# Fitting a minibinder to a Gluconobacter Bro-N domain protein

The site on this Bro-N domain-containing protein from Gluconobacter is largely helical, with hydrophobic side chains lying among arginines, glutamates and glutamines. A binder must cover the oily surface without burying charged or polar groups that have no partner. Every structure here is a computed model, and every verdict on binding comes from calculation rather than experiment.

Target sequence: MTQNSTSCVPDSTPVHVHQINDKPVRFFCPPNGSVDFPWTSYEDLLAATGLSRQARRHFLEVTRKGEYGDALRIVQVPGGKTTIVPHYICQGIMGALETEGTLPERFQVQYTLGSCAAFQQIHKDMSPNERAQTLFGIVAREREEHDLPDASVSYGGKA

Starting binder, 64 residues in four helices: MSAFEELLAEVRRFVSRNPELKELYDAIREETGFSADEALTVAGHFDDEIAELFVELYRERARR

The two are predicted to dock like this:
């Protein structure tokens, strides 16, 4: 059993930085050694969307005060603090912006590529089959636990 | 052949016929080190019907 092969870096250390809409977005191990999609700096993601500073602050506040505020984690990084959020929150904000027509072109593709690269880095000691089984488990659990309006509208035909 | 392998074969057929999901799958394969199974799982989870099939299989495995 390879139960200790994940999350070998502290929460405050990004495992991957990806350019999304020409802006750097930091990806992190899930906190507390949990098995999940990579977590993402919310400030970085929002900045990459091109939203105004006021709109970005609004999204942060709404998320923090909303149903999913307990999912947020604040971590110390060089240059201060950043909020890290799970994948389903990232999908939620991208879905909302896509519905409004304000999400930059190919943003979700670039985000997904960054998340995949981070996942591969986190689980570099697993075989591809072990990673695929891990991804399957994450997808199923996320869907079952978070029976939400999901952000699949960009890729799954609900658009 | 396992149930997961059978599910991914169905996901592969669906992704092949959906231009947006195929573009995403191809990008994942080209720009990351992901295998076909990994890329199909990620691309497939964006489709509500496929994601529900993942949940159904997950639940069946839990019913030992």
């Amino acid at each position: 059993m390879t139960q200790n092969s994940t999350s070998c870096v502290p929460d405050s250390t990004p495992v991957h930085v990806h350019q999304i809409n020409d802006k750097p977005v930091r990806f992190f191990c899930p906190p507390n050694g949990s098995v999940d999609f990579p977590w993402t700096s919310y400030e970085d993601l929002l900045a990459a969307t091109g939203l105004s500073r006021q709109a970005r602050r609004h999204f942060l506040e709404v998320t923090r005060k909303g149903e999913y505020g307990d999912a947020l984690r604040i971590v110390q990084v060089p240059g201060g603090k950043t909020t890290i959020v799970p994948h389903y929150i990232c999908q939620g904000i991208m879905g909302a912006l896509e519905t409004e027509g304000t999400l930059p072109e190919r943003f979700q593709v670039q985000y997904t590529l960054g998340s995949c690269a981070a996942f591969q880095q986190i689980h570099k000691d697993m075989s591809p089959n072990e990673r695929a089984q891990t991804l399957f488990g994450i997808v199923a659990r996320e869907r079952e636990e978070h029976d939400l309006p999901d952000a699949s509208v960009s890729y799954g035909g609900k658009a | 052949m396992s149930a997961f392998e059978e599910l991914l074969a169905e996901v592969r057929r669906f992704v092949s016929r959906n231009p947006e999901l195929k573009e995403l799958y191809d990008a994942i394969r080209e720009e990351t080190g992901f295998s076909a199974d990994e890329a199909l799982t990620v691309a497939g989870h964006f489709d509500d019907e496929i994601a529900e099939l993942f949940v159904e299989l997950y639940r069946e495995r839990a019913r030992r």

Each step mutates the binder and compares the result with the working design, the best one so far.

## Helices 2 and 3 and the loop between them

Problem: What happens with p.Glu31Gln in helix 2 and p.Asp37Glu in helix 3?

Solution: Predicted affinity decreases, so the starting binder remains the working design. Gln31 rests against target Leu113 as the glutamate did. Asp37 only grazes target Ala132, whereas the longer Glu37 hydrogen-bonds to target Asn129. These contacts do not explain the decline.

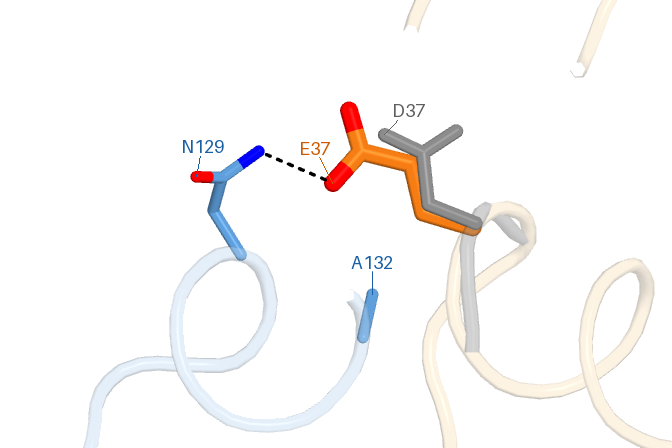
The p.Asp37Glu mutation near target Asn129 and Ala132, with the old side chain gray, the new one orange and target residues blue. Throughout, dashed lines are the polar contacts of just the one model drawn; the text counts only contacts that most of the models share.

Problem: How does the binder respond to p.Gly33Tyr in the loop, paired with p.Tyr58Asp in helix 4?

Solution: The pair is predicted to be severely damaging, and no reliable complex emerges. Originally, the Gly33 backbone hydrogen-bonds to target Gln120 and Tyr58 covers target Ala140. A bulky ring may strain the loop, or aspartate may suit the nonpolar patch poorly.

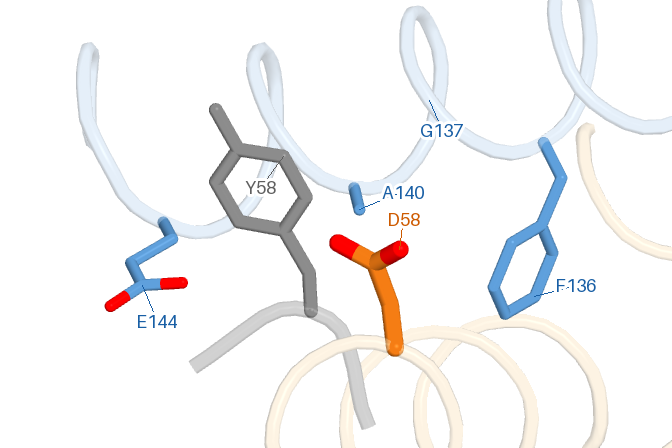
The p.Tyr58Asp mutation beside target Phe136, Gly137 and Ala140.

Problem: What follows from p.Glu23Asp in helix 2 and p.Thr41Ile in helix 3?

Solution: Predicted affinity increases, and both mutations enter the working design. Asp23 preserves the salt bridge to target Arg106. Ile41 keeps threonine's contacts with target Leu135 and Phe136 and adds Ala132, which binder Phe4 relinquishes. Binder Leu7 and His45 also reach target Phe136 and Phe37, respectively. Removing a hydroxyl from an oily patch plausibly helps, though neither mutation is tested alone.

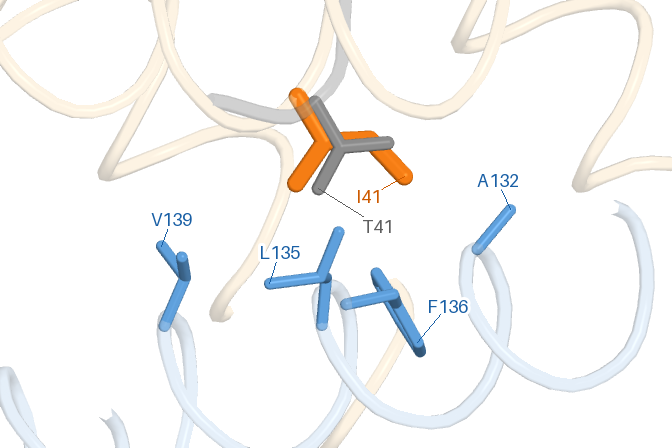
The p.Thr41Ile mutation among target Ala132, Leu135, Phe136 and Val139.

Problem: How does helix 3 fare with p.Glu38Pro and p.Phe46Leu?

Solution: Predicted affinity decreases sharply, and the binder's placement becomes uncertain. In the working design, Glu38 lies along target Arg131, Ala132 and Leu135, forming a salt bridge with the arginine, while Phe46 meets target Gln91 and Tyr155. Proline removes the charge and may distort the helix, and leucine offers no ring.

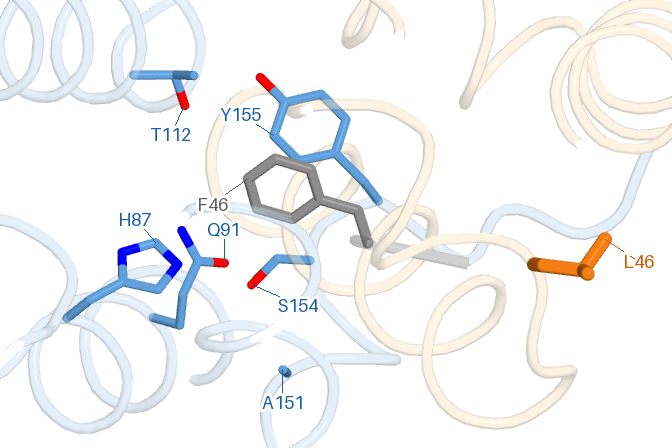
The p.Phe46Leu mutation, overlaid on the working design's pose, near target Gln91 and Tyr155.

## Helix 4 and the middle of the interface

Problem: What is the effect of p.Gly33Leu in the loop with p.Phe54Tyr in helix 4?

Solution: This combination is predicted to be damaging. Leu33 keeps the backbone bond to target Gln120 and also leans on it, but neighboring binder Phe34 loses target Leu135. Tyr54 still touches target Phe136 and Val139. The cost may come from a shifted loop or a hydroxyl in nonpolar surroundings.

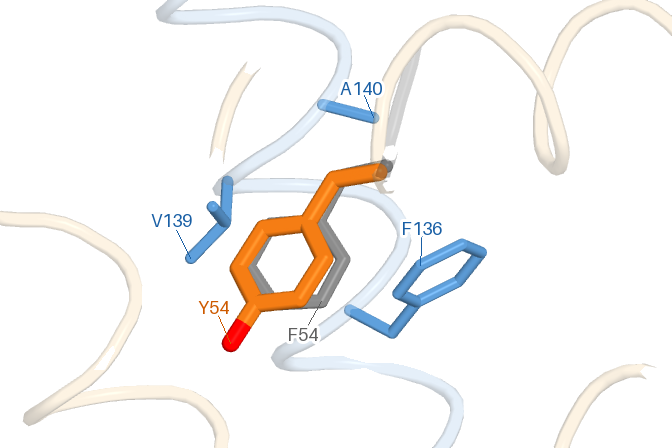
The p.Phe54Tyr mutation beside target Phe136 and Val139.

Problem: Where do p.Leu21Ile in helix 2 and p.Val55Asn in helix 4 lead?

Solution: They are predicted to be strongly damaging. Ile21 loses leucine's contact with target Tyr155. Val55 sits against target Arg143 and Glu144; Asn55 stays on the arginine and hydrogen-bonds to Glu144 and the target's Ala140 backbone. Meanwhile, binder His45 separates from target Phe37 and His87. The new hydrogen bonds apparently fail to compensate.

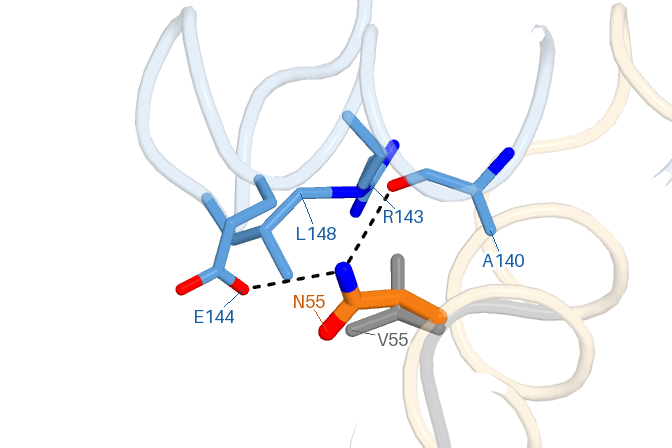
The p.Val55Asn mutation near target Ala140, Arg143 and Glu144.

Problem: What do p.Glu20Gln in helix 2 and p.His45Met in helix 3 do?

Solution: They are predicted to be tolerated, but bring no clear gain and are not kept. Gln20 gives up a faint contact with target Tyr155. Met45 retains histidine's packing against target Phe37 and Val139 without its hydrogen bond to target His87, suggesting that this bond is dispensable.

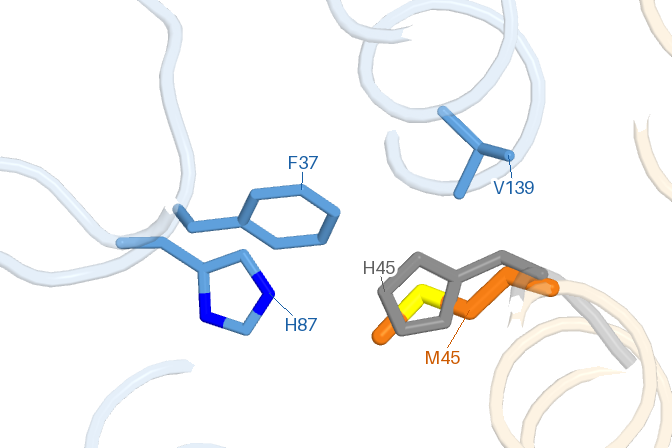
The p.His45Met mutation among target Phe37, His87 and Val139.

Problem: What comes of p.Phe46Tyr in helix 3 alongside p.Val55Asp in helix 4?

Solution: Predicted affinity holds about level, and the working design stands. Tyr46 keeps target Gln91, exchanges Tyr155 for His87 and Gln108, and hydrogen-bonds to target Thr112. Asp55 loses valine's hold on target Arg143 and Glu144. A gain may offset a loss, or both changes may matter little.

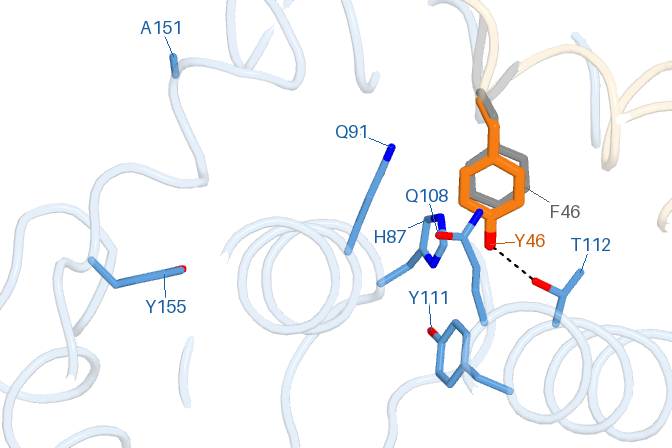
The p.Phe46Tyr mutation near target His87, Gln91, Gln108 and Thr112.

## Along helix 3

Problem: What results from p.Glu38Thr together with p.Phe46Ser?

Solution: Predicted affinity decreases steeply, with no trustworthy binding arrangement. Threonine cannot reproduce glutamate's salt bridge to target Arg131, and serine has little bulk to set against target Gln91 and Tyr155. Either loss could be responsible.

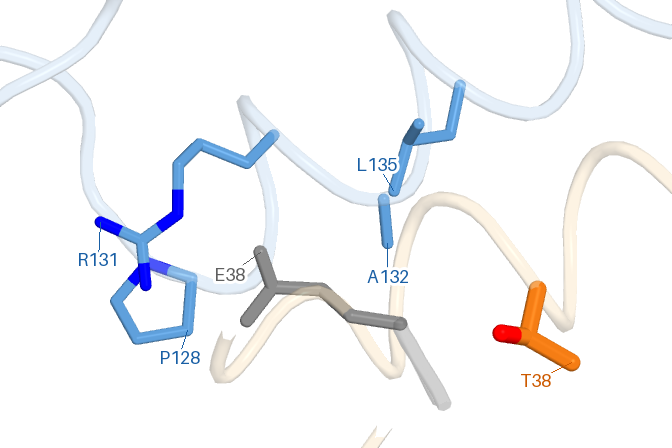
The p.Glu38Thr mutation, overlaid on the working design's pose, near target Arg131, Ala132 and Leu135.

Problem: How do p.Ser35Gly in the loop and p.Ile41Gln in helix 3 affect the complex?

Solution: The change is predicted to be highly damaging, leaving the docking unresolved. Ser35 only brushes target Pro128, while Ile41 nestles against target Ala132, Leu135 and Phe136. A polar amide probably fits that patch badly, although glycine could also loosen the loop.

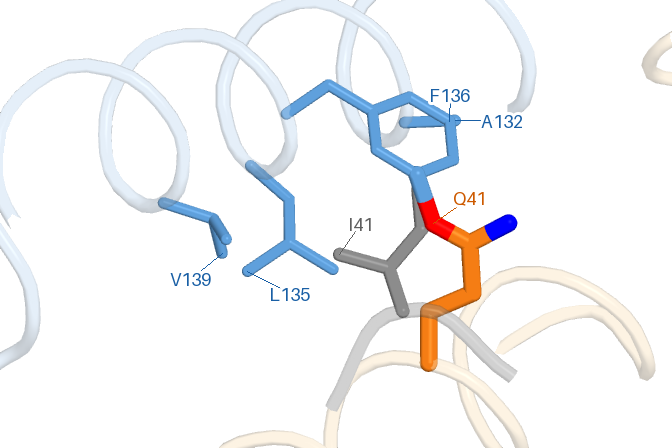
The p.Ile41Gln mutation beside target Ala132, Leu135 and Phe136.

Problem: What happens when p.Glu38Ile accompanies p.Ala51Gln in helix 4?

Solution: Predicted affinity decreases greatly, and the model settles on no dependable placement. Isoleucine cannot pair with the charge of target Arg131, and glutamine may crowd target Arg143, where the small Ala51 fits. Every replacement of Glu38 so far fares badly, which suggests it matters, but each has a companion mutation.

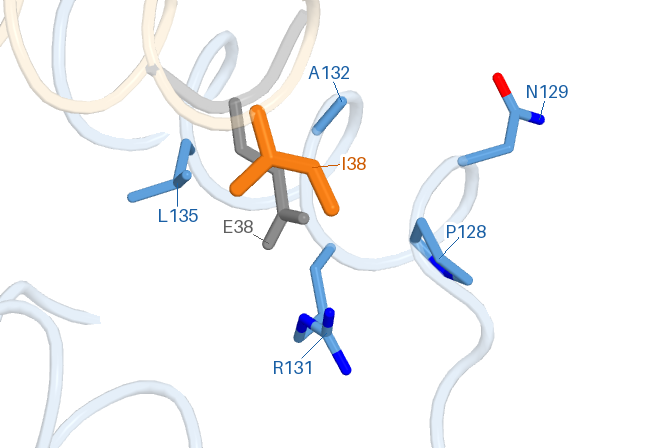
The p.Glu38Ile mutation, overlaid on the working design's pose, near target Arg131, Ala132 and Leu135.

## Aromatic side chains and charged edges

Problem: How does helix 4 take p.Tyr58Phe and p.Arg59His?

Solution: Both together are predicted to be tolerated, without displacing the working design. Phe58 covers target Phe136, Gly137 and Ala140 just as tyrosine does, so the hydroxyl seems unnecessary. His59 stays against target Glu144, with a hydrogen bond replacing arginine's salt bridge.

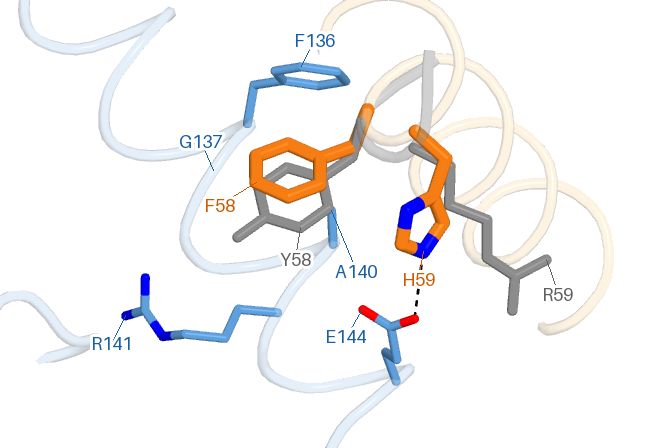
The p.Tyr58Phe and p.Arg59His mutations near target Phe136, Gly137, Ala140 and Glu144.

Problem: What about p.Gly33Trp in the loop with p.Tyr58Ile in helix 4?

Solution: Predicted affinity decreases. Trp33 touches target Gln120 but loses the backbone hydrogen bond. Ile58 keeps target Phe136 and Ala140 while uncovering Gly137, and binder Arg61 slips off target Phe136. A flat ring may cover the glycine better than a branched chain, though the loop mutation could equally be at fault.

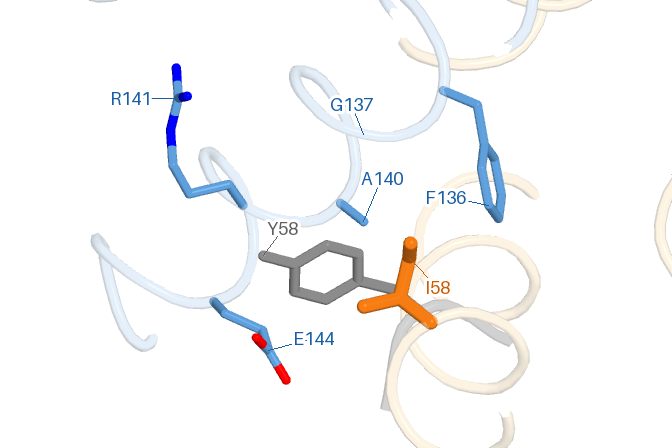
The p.Tyr58Ile mutation beside target Phe136, Gly137 and Ala140.

Problem: What is the outcome of p.Ile41Tyr and p.Phe46Ile in helix 3?

Solution: The pair is predicted to be severely damaging, and no convincing complex forms in the model. Tyrosine may be too large for isoleucine's place against target Ala132, Leu135 and Phe136. Position 46 simultaneously loses the ring that meets target Gln91 and Tyr155.

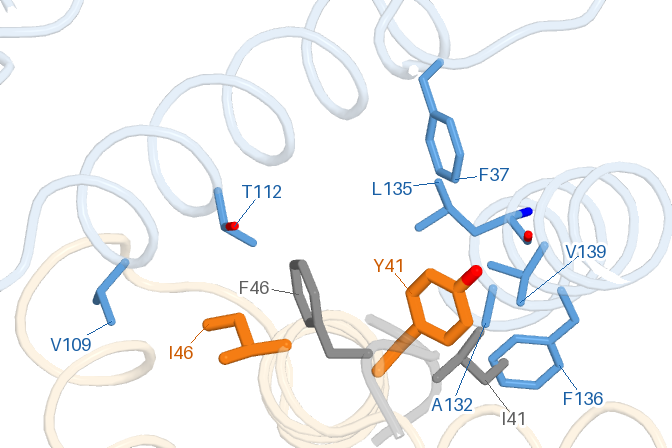
The p.Ile41Tyr and p.Phe46Ile mutations, with target Phe37, Thr112, Leu135 and Phe136 among the residues shown.

Problem: What do p.Phe54Trp and p.Arg59Lys bring to helix 4?

Solution: Predicted affinity decreases markedly, although binder His45 gains a hydrogen bond to target Glu142. Trp54 still contacts target Phe136 and Val139, and Lys59 touches target Glu144 without a salt bridge. Since step 12 tolerates losing that bridge, the larger ring is the likelier cause.

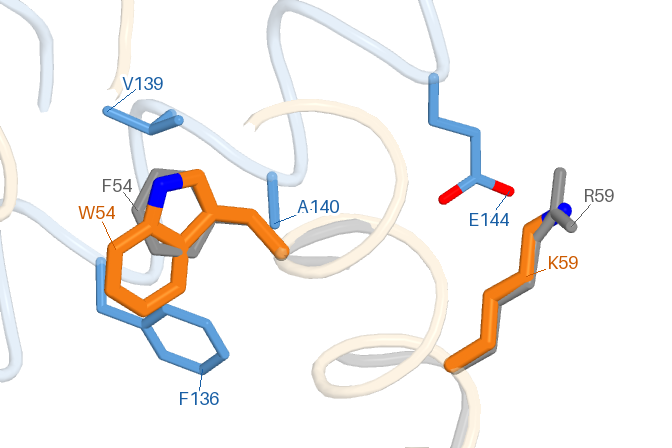
The p.Phe54Trp and p.Arg59Lys mutations near target Phe136, Val139 and Glu144.

Problem: How does the same helix respond to p.Arg59Asn and p.Arg61Asn?

Solution: Predicted affinity is essentially unchanged, and the working design stays. Asn59 substitutes a hydrogen bond for the salt bridge to target Glu144. Asn61 loses arginine's hydrogen bond to target Gln133 and its contact with Phe136. Neither arginine appears essential.

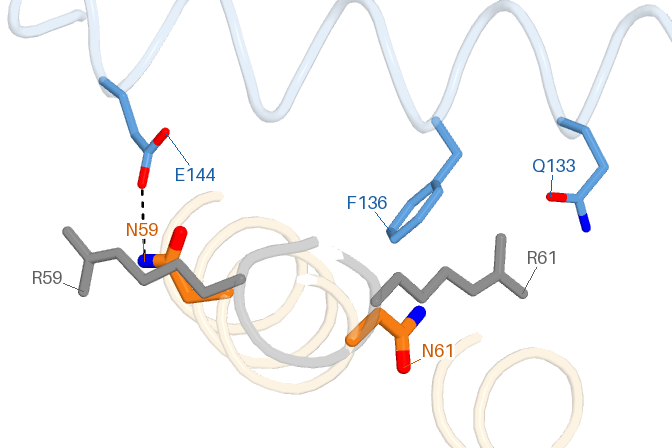
The p.Arg59Asn and p.Arg61Asn mutations near target Gln133, Phe136 and Glu144.

Problem: What follows from p.Asp23Tyr in helix 2 and p.Asp47Leu in the loop before helix 4?

Solution: They are predicted to be strongly damaging. Tyr23 trades the salt bridge to target Arg106 for packing against Arg106 and Val109. Leu47 skims target Gln108, where aspartate has no stable contact. Binder His45, Phe46 and Arg61 lose their links to target His87, Gln91 and Gln133, respectively, while other contacts appear. Removing the acids may unsettle the wider interface.

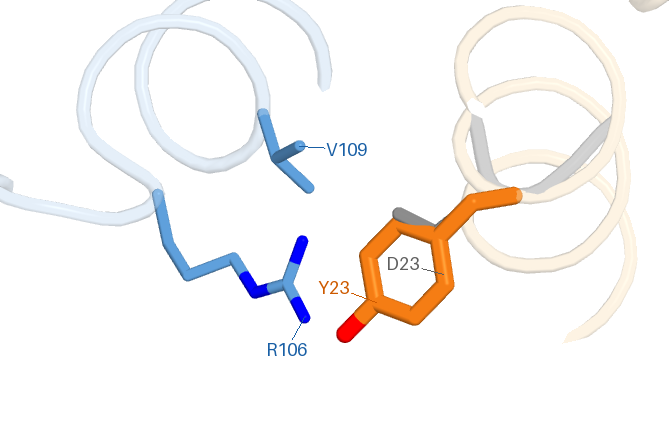
The p.Asp23Tyr mutation beside target Arg106 and Val109.

## Helix 4 and its flanks

Problem: What happens with p.Glu52Asp in helix 4 and p.Arg64Gln at the C-terminus?

Solution: This pair is predicted to be advantageous and joins the working design. Glu52 has no lasting target contact, but Asp52 forms a salt bridge with target Arg143. Binder Asp48 adds a backbone hydrogen bond to that arginine, and Ile41 reaches target Val139. Position 64 stays clear of the target throughout, so the better-placed carboxylate is the likelier, though unproven, explanation.

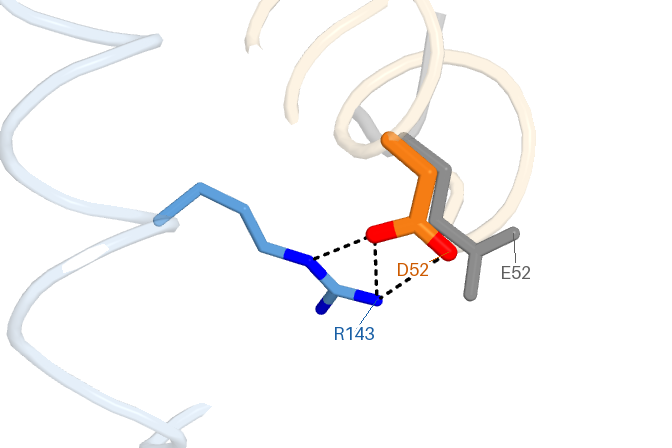
The p.Glu52Asp mutation beside target Arg143.

Problem: How do p.Phe46Asn in helix 3 and p.Phe54Ile in helix 4 fare?

Solution: Predicted affinity decreases substantially, and neither is kept. Asn46 hydrogen-bonds to target Gln91 in place of phenylalanine's packing. Ile54 still touches target Phe136 and Val139, but binder Ile41 loses Val139 and binder Arg61 loses Phe136. The smaller side chains probably fill the interface less well.

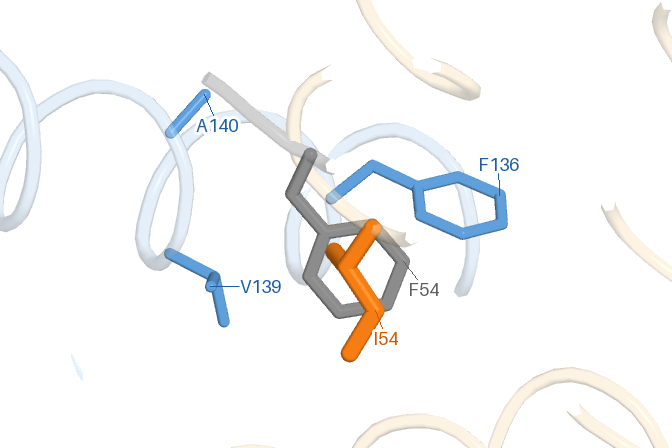
The p.Phe54Ile mutation near target Phe136, Val139 and Ala140.

## What the target asks of a binder

The best design comes from step 18 and carries p.Glu23Asp, p.Thr41Ile, p.Glu52Asp and p.Arg64Gln. Its modelled interface is confident, and its predicted binding is far better than the starting binder's.

Final sequence: MSAFEELLAEVRRFVSRNPELKDLYDAIREETGFSADEALIVAGHFDDEIADLFVELYRERARQ

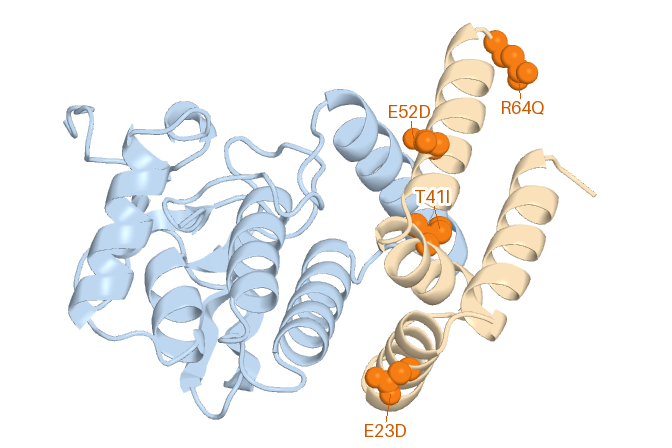
The final complex, with the target pale blue, the binder pale orange and side chains that differ from the start as orange spheres.

The predictions favor a closely fitted hydrophobic center, with binder Ile41 and Phe54 against target Leu135, Phe136 and Val139. Binder Phe34 and Val42, never varied, extend it toward target Cys116. Phenylalanine or tyrosine suits binder positions 46, near target Gln91, and 58, over target Gly137 and Ala140.

Around this center, the models favor acids facing the target's arginines: binder Asp23 with Arg106, Glu38 with Arg131, and Asp48 and Asp52 with Arg143. Binder positions 45, 59 and 61 appear more forgiving.

Because mutations always come in pairs, the cautions are inferences. The predictions argue against enlarging binder Gly33, putting glutamine or tyrosine at 41, removing the acid at 23 or 38, losing the ring at 46 or 58, and replacing Phe54, even with another aromatic residue.